The target is a serine-threonine/tyrosine-protein kinase catalytic domain-containing protein from rosids.

Target sequence: MQVTEKCDVFSFGVLALELISGAYPGEFLSNLSIVTAESIPLNNVLDQRLSPPPPEVVNKLVLILKLAVSCLDNNPKSRPTMHTVSQLVFDL

Starting minibinder: PLSEEFIETIVKILRIIAESNGIDIPEEKYEQIDREMRAVAAKLKNGEASPKEYIRVIIRVLRQ

The two are predicted to dock like this:
Amino acid sequence: MQVTEKCDVFSFGVLALELISGAYPGEFLSNLSIVTAESIPLNNVLDQRLSPPPPEVVNKLVLILKLAVSCLDNNPKSRPTMHTVSQLVFDL
Amino acid sequence: PLSEEFIETIVKILRIIAESNGIDIPEEKYEQIDREMRAVAAKLKNGEASPKEYIRVIIRVLRQ
């Protein structure tokens, strides 16, 4: 059974949130009203202590987070395509 | 094609996180993550895996 494009995009949204929330927990995500129910030890598996991102990176992460939230929209028709997602991230 | 864009985009996000913190993840780890995520994607097409495997691959490779 093939994974549909809208299922791929939803999985992207979940994974992107997991990665960012594992790297930058706490108040960074609270400003975006994003649920942090899933926690991964990304900051523990990297060899270095992570710090708050610099302003340029904050802008990129905010855009990625907003994109990820749209990928999790309950209405599949409201979700972007994976191609659109890819283009937006790589244009950062 | 869809799985490829998904995987490449996830790897790009990992690079953004690492670079922002001055963390030097060896290129071979990014390549291994890419390869193993592609293997997961192939199994997903056959119904032999779940999307939960993607995060498991990433954590395992980074832990090595």

Every structure and every effect on binding described here is a computational prediction, not a measurement.

## Design 1

The binder receives I10L, L44Y and K45R. I10, in helix 1, rests against target F12, L15 and L19, while L44 and K45, in helix 2, make no lasting contact. This binder is predicted to bind more weakly than the start, which is kept. L10 retains the same partners, Y44 grazes target D8, and binder L14 loses target L19. Leucine's different branching may disturb the packing, but the substitutions cannot be separated.

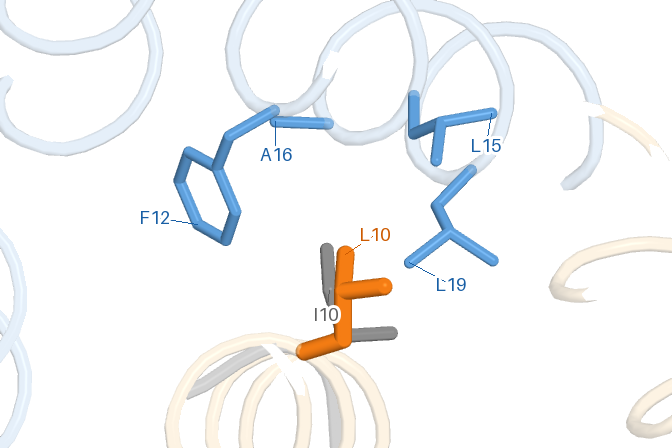
I10L beside target F12, L15 and L19, with the old side chain gray, the new one orange and target residues blue. The close-ups each come from a single predicted structure, whose polar contacts are dashed; the text follows the consensus of the predictions, so the two can differ.

## Design 2

I55R replaces a helix 3 residue that touches target L15 and I40. The complex is expected to form more readily, so I55R is carried forward. R55 lies against target E18, where a positive charge probably suits the acidic side chain.

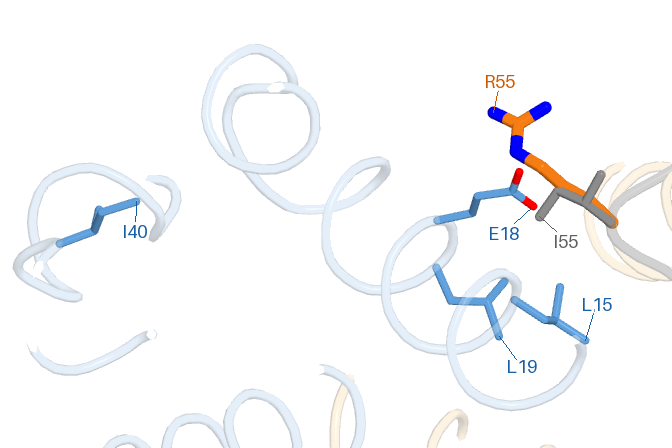
I55R with target L15, E18, L19 and I40.

## Design 3

Next come S3F, N21V and I58W. S3 brushes target D8, N21 now has no stable partner, and I58 sits on target L15 and L19. Predicted recognition is far poorer than for the best design so far. V21 reaches target Y24 and L50, but W58 keeps only L19, suggesting that tryptophan fits this spot badly.

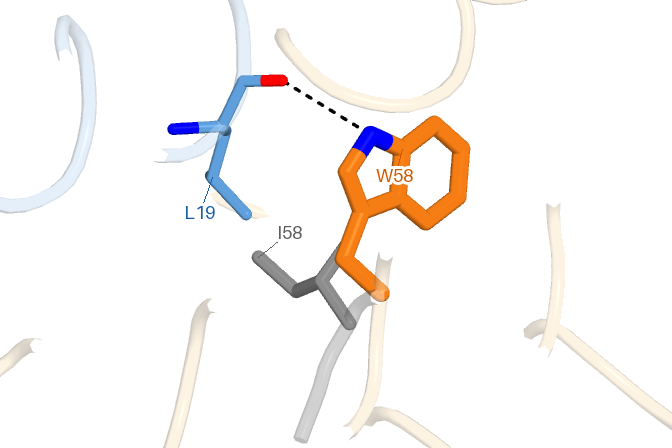
I58W near target L19, with the old binder overlaid on the new pose.

## Design 4

This design combines E5D, M37I and Y54K. Binder E5 hydrogen-bonds to target H83, while Y54 and, faintly, M37 touch target L15. The variant is modelled as a severely compromised binder. The shorter D5 misses H83, and neither I37 nor K54 holds onto the target. Losing either H83 or the aromatic cover over L15 could contribute.

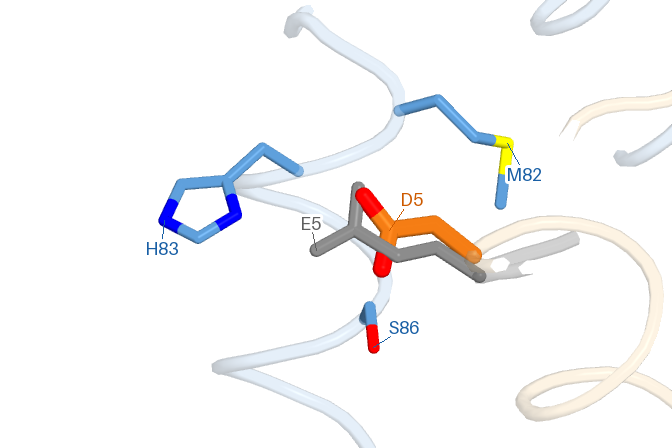
E5D with target M82, H83 and S86.

## Design 5

The substitutions are L2T, I13L and M37D. L2 touches target D8, I13 nestles among target F12, I64 and V89, and M37 skims target L15. Together they appear to impair predicted binding greatly. The binder cannot be placed reliably, so there are no new contacts to explain why.

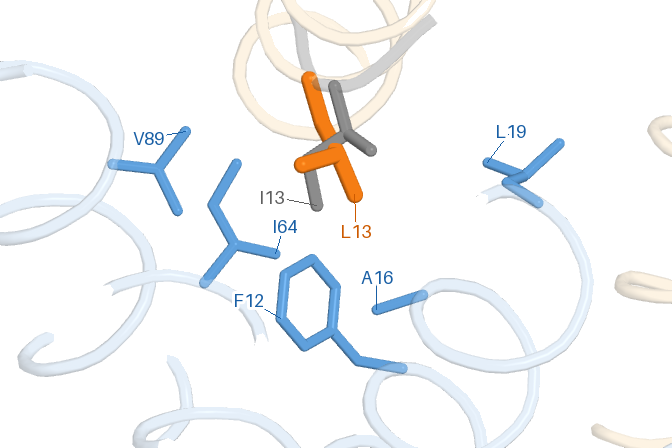
I13L with target F12, I64 and V89.

## Design 6

Here the binder takes T9S, N21R and R38L. T9 contacts target F12, M82 and V89 and hydrogen-bonds to S86; N21 and R38 have no regular partners. Computed binding is stronger than that of the best design so far, and all three join I55R.

S9 keeps only F12 and V89, while R21 touches target L50 and hydrogen-bonds to the backbone of target L19 and I20. Arginine's long reach to these backbone oxygens may help, although no design tests it alone.

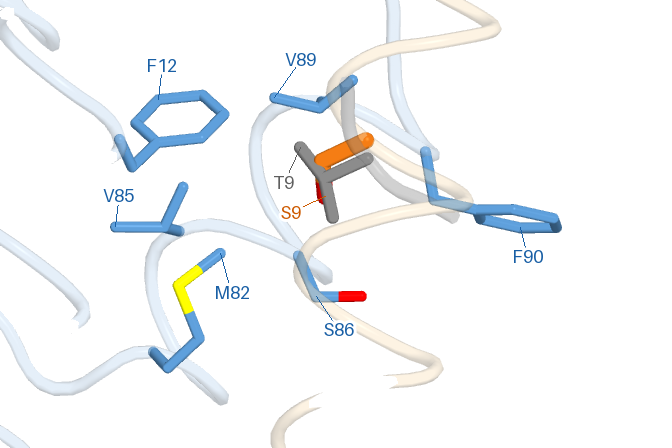
T9S with target F12, M82, S86 and V89.

## Design 7

I10W enlarges a side chain lying against target F12 and L15. This binder is predicted to bind far more weakly than the best design so far. W10 adds target A16, but binder F6 loses target S11 and other contacts near the start of helix 1 shift. The bulky ring probably nudges the helix out of its seat.

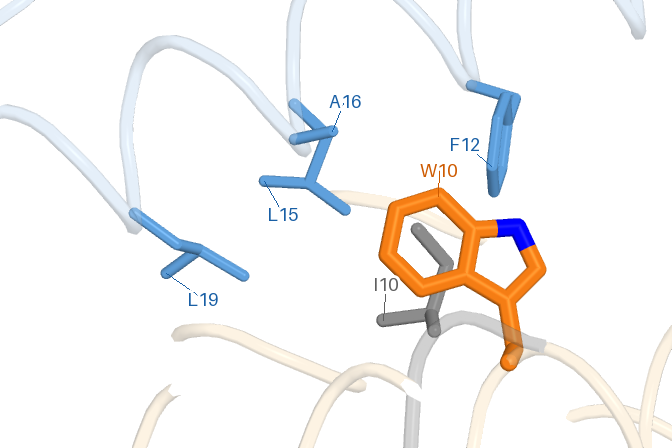
I10W with target F12, L15, A16 and L19.

## Design 8

L44Y, Y54N and I58L arrive together. L44 is off the interface, Y54 now only grazes target L15, and I58 meets target L15 and L19. The complex is expected to form much less readily. L58 keeps both partners, N54 has none, and binder L14 and I16 lose target L19 and L61, respectively. Reshaping helix 3 may alter how helix 1 sits.

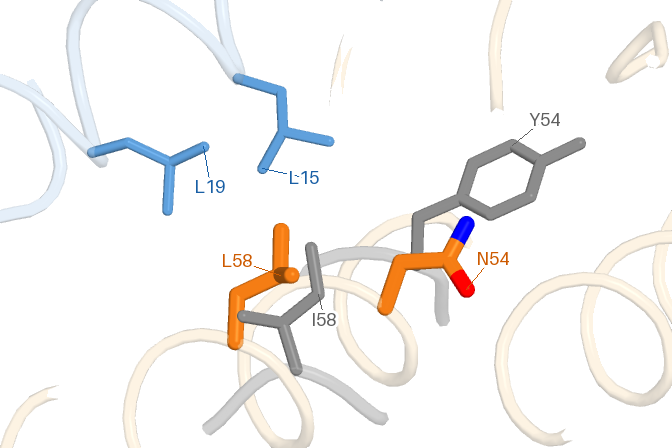
I58L and Y54N with target L15 and L19.

## Design 9

This design carries E5Q, S20H and I58N. Binder E5 hydrogen-bonds to target H83, S20 touches target P53, and I58 covers target L15 and L19. Modelled recognition is much poorer. H20 adds target L50, V57 and L61, but Q5 loses H83 and N58 hardly reaches L15 and L19. A polar amide is plausibly a poor match for those leucines.

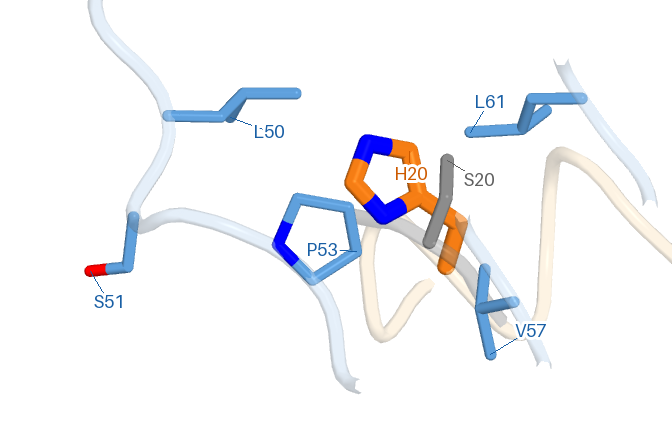
S20H with target L50, P53, V57 and L61.

## Design 10

F6L, S9W and S20Y all fall in helix 1. F6 lies among target S11, F12, L15 and M82, S9 meets target F12 and V89, and S20 meets target P53. The variant behaves as a much weaker binder in the prediction. L6 gives up S11 and L15, W9 leaves F12 and gains target S86 and F90, and Y20 spreads over more hydrophobic surface. The two large rings may prop the helix out of position.

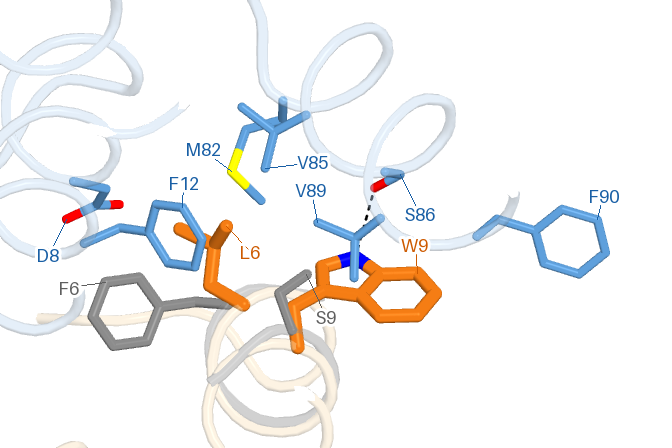
F6L and S9W with target F12, M82, S86 and F90.

## Design 11

F6M alone replaces the ring that touches target S11, F12, L15 and M82. It appears to have little effect on predicted binding, and F6 stays. M6 contacts target V9, F12 and M82, so a flexible hydrophobic chain seems an adequate substitute. Binder E5 also loses its hydrogen bond to target H83, hinting that this bond is dispensable.

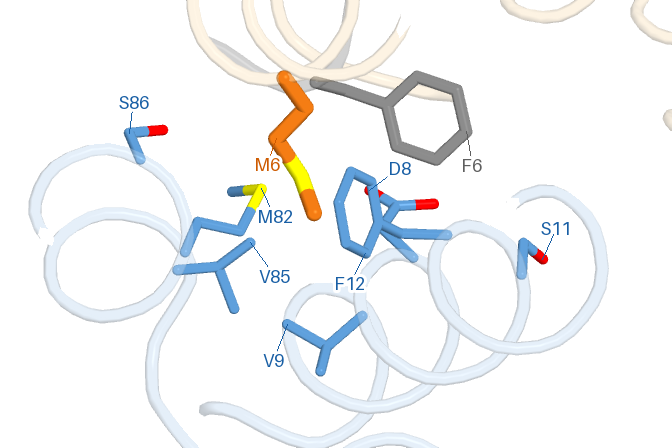
F6M with target V9, F12 and M82.

## Design 12

The binder receives I10Y, I13M and R55E. I10 and I13 both press on target F12, and R55 now forms a salt bridge with target E18. Computed binding is far weaker than that of the best design so far. Y10 and M13 still reach F12, but E55 puts a negative charge beside E18. Repulsion is a likely contributor, as is crowding by another ring at position 10.

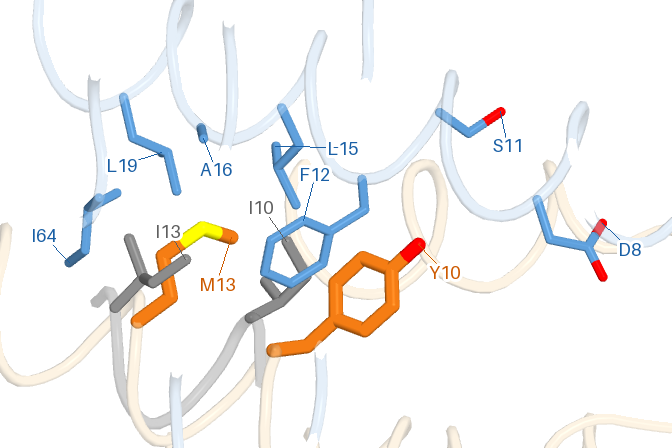
I13M and I10Y with target F12, L15, A16 and I64.

## Design 13

Next are E19W, S20M and P51N. E19 touches target V57, S20 touches target P53, and P51 skims target S11. This binder is predicted to bind much more weakly than the best design so far. W19 adds target K60, M20 adds target V57 and L61, and N51 hydrogen-bonds to S11. Binder I16 loses L61, but the contacts do not clearly explain so large a drop.

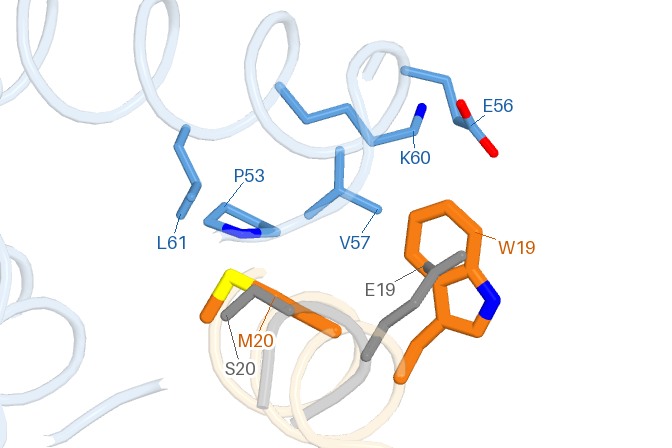
S20M and E19W with target P53, V57, K60 and L61.

## Design 14

E19M, S20P and L44M alter the residues facing target V57 and P53, plus one off the interface. The complex is expected to form less readily. M19 scarcely reaches V57, P20 touches P53 and V57, and binder I16 again loses target L61. Proline lacks a backbone hydrogen-bond donor and may distort the end of helix 1.

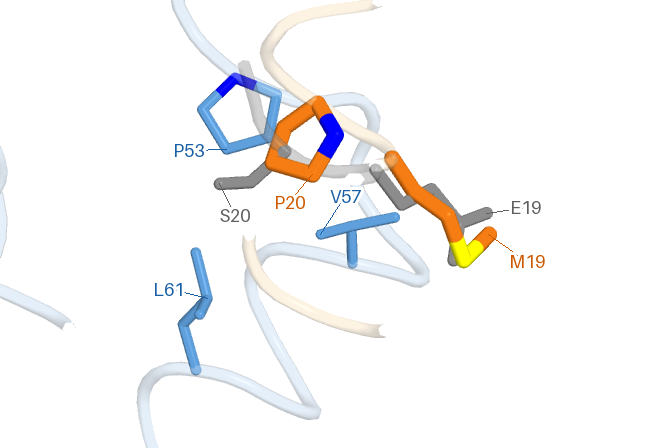
S20P and E19M with target P53, V57 and L61.

## Design 15

This design combines I10K, I13L and R21L. Both isoleucines contact target F12, while R21 hydrogen-bonds to the backbone of target L19 and I20. Predicted recognition is far poorer, and no dependable binding arrangement emerges. Burying lysine's charge in a hydrophobic patch is a plausible cause, though either leucine could contribute.

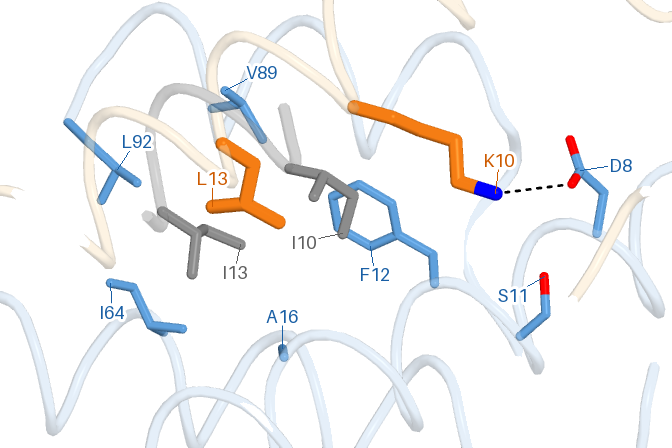
I13L and I10K with target F12, A16, I64 and V89.

## Design 16

L2N, E5L and E8G change the start of helix 1. Binder L2 touches target E5 and M82, binder E5 touches target H83 and S86, and E8 has no lasting partner. The variant is modelled as an improved binder, and all three are carried forward.

N2 keeps M82, and L5 lies across M82, H83 and S86. Hydrophobic packing may serve better here than the former hydrogen bond, or removing two negative charges may help near target E5 and D8. The gain comes even though binder R55 loses its salt bridge, while staying against target E18.

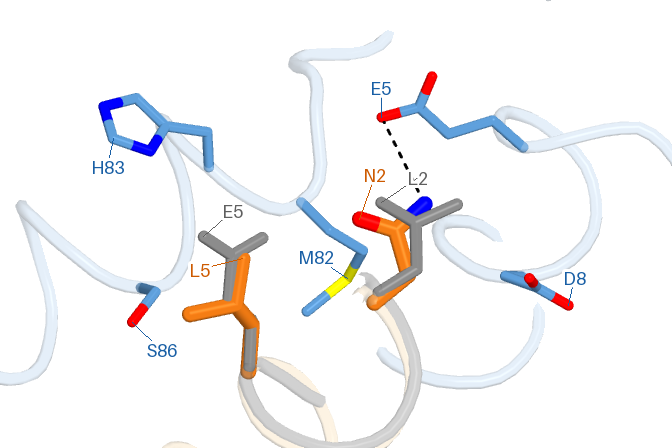
E5L and L2N with target E5, M82, H83 and S86.

## Design 17

The substitutions are N2Y, L5Y and R21I. N2 touches target M82, L5 covers target M82, H83 and S86, and R21 now only brushes target G22. They appear to impair predicted binding sharply. Both tyrosines retain those partners, Y2 adds target E5 and D8, and I21 finds target Y24 and L50. However, binder L14, I16 and R55 lose target L19, L61 and E18, respectively, suggesting that the new side chains shift the binder.

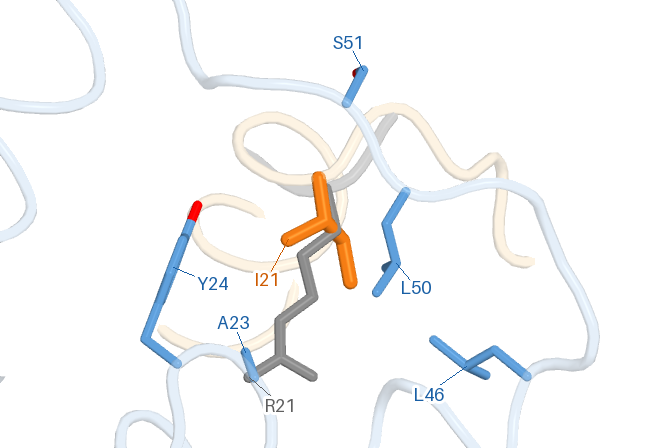
R21I near target Y24 and L50, with the old binder overlaid on the new pose.

## What this target wants

Design 16 is the best overall, with far better predicted binding than the start. It carries L2N, E5L, E8G, T9S, N21R, R38L and I55R.

Final sequence: PNSELFIGSIVKILRIIAESRGIDIPEEKYEQIDREMLAVAAKLKNGEASPKEYRRVIIRVLRQ

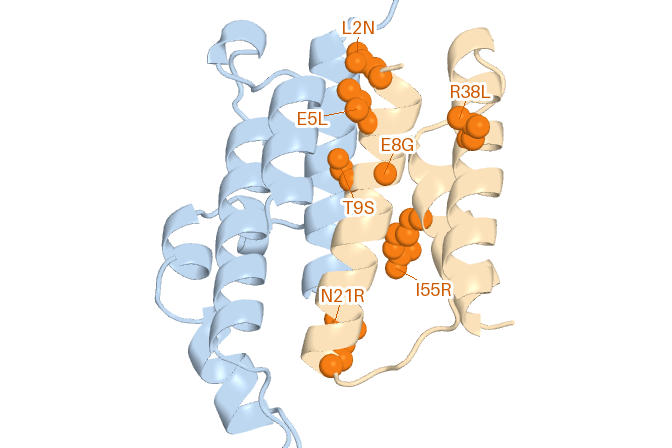
The final complex, with the target pale blue, the binder pale orange and side chains that differ from the start as orange spheres.

The predictions favor a hydrophobic stripe along binder helix 1. F6, I10 and I13 surround target F12, L14 and I17 cover target L19, and I16 meets target L61 and I64. From helix 3, Y54 and I58 cover target L15. Position 6 accepts phenylalanine or methionine, while position 10 fares best with isoleucine.

Around that core, the clearest preference is for arginine at binder position 55, beside target E18. Leucine at 5, a small residue at 9 and arginine at 21 are also favored, though only as parts of combined changes.

The predictions argue against tryptophan at position 10. With less certainty, since these came in groups, they also disfavor tyrosine or lysine at 10, glutamate at 55, bulky residues or proline at 20, and replacing I13, Y54 or I58. Larger side chains often add contacts while predicted binding falls, so preserving the fit of the existing core seems to matter more than touching more of the target.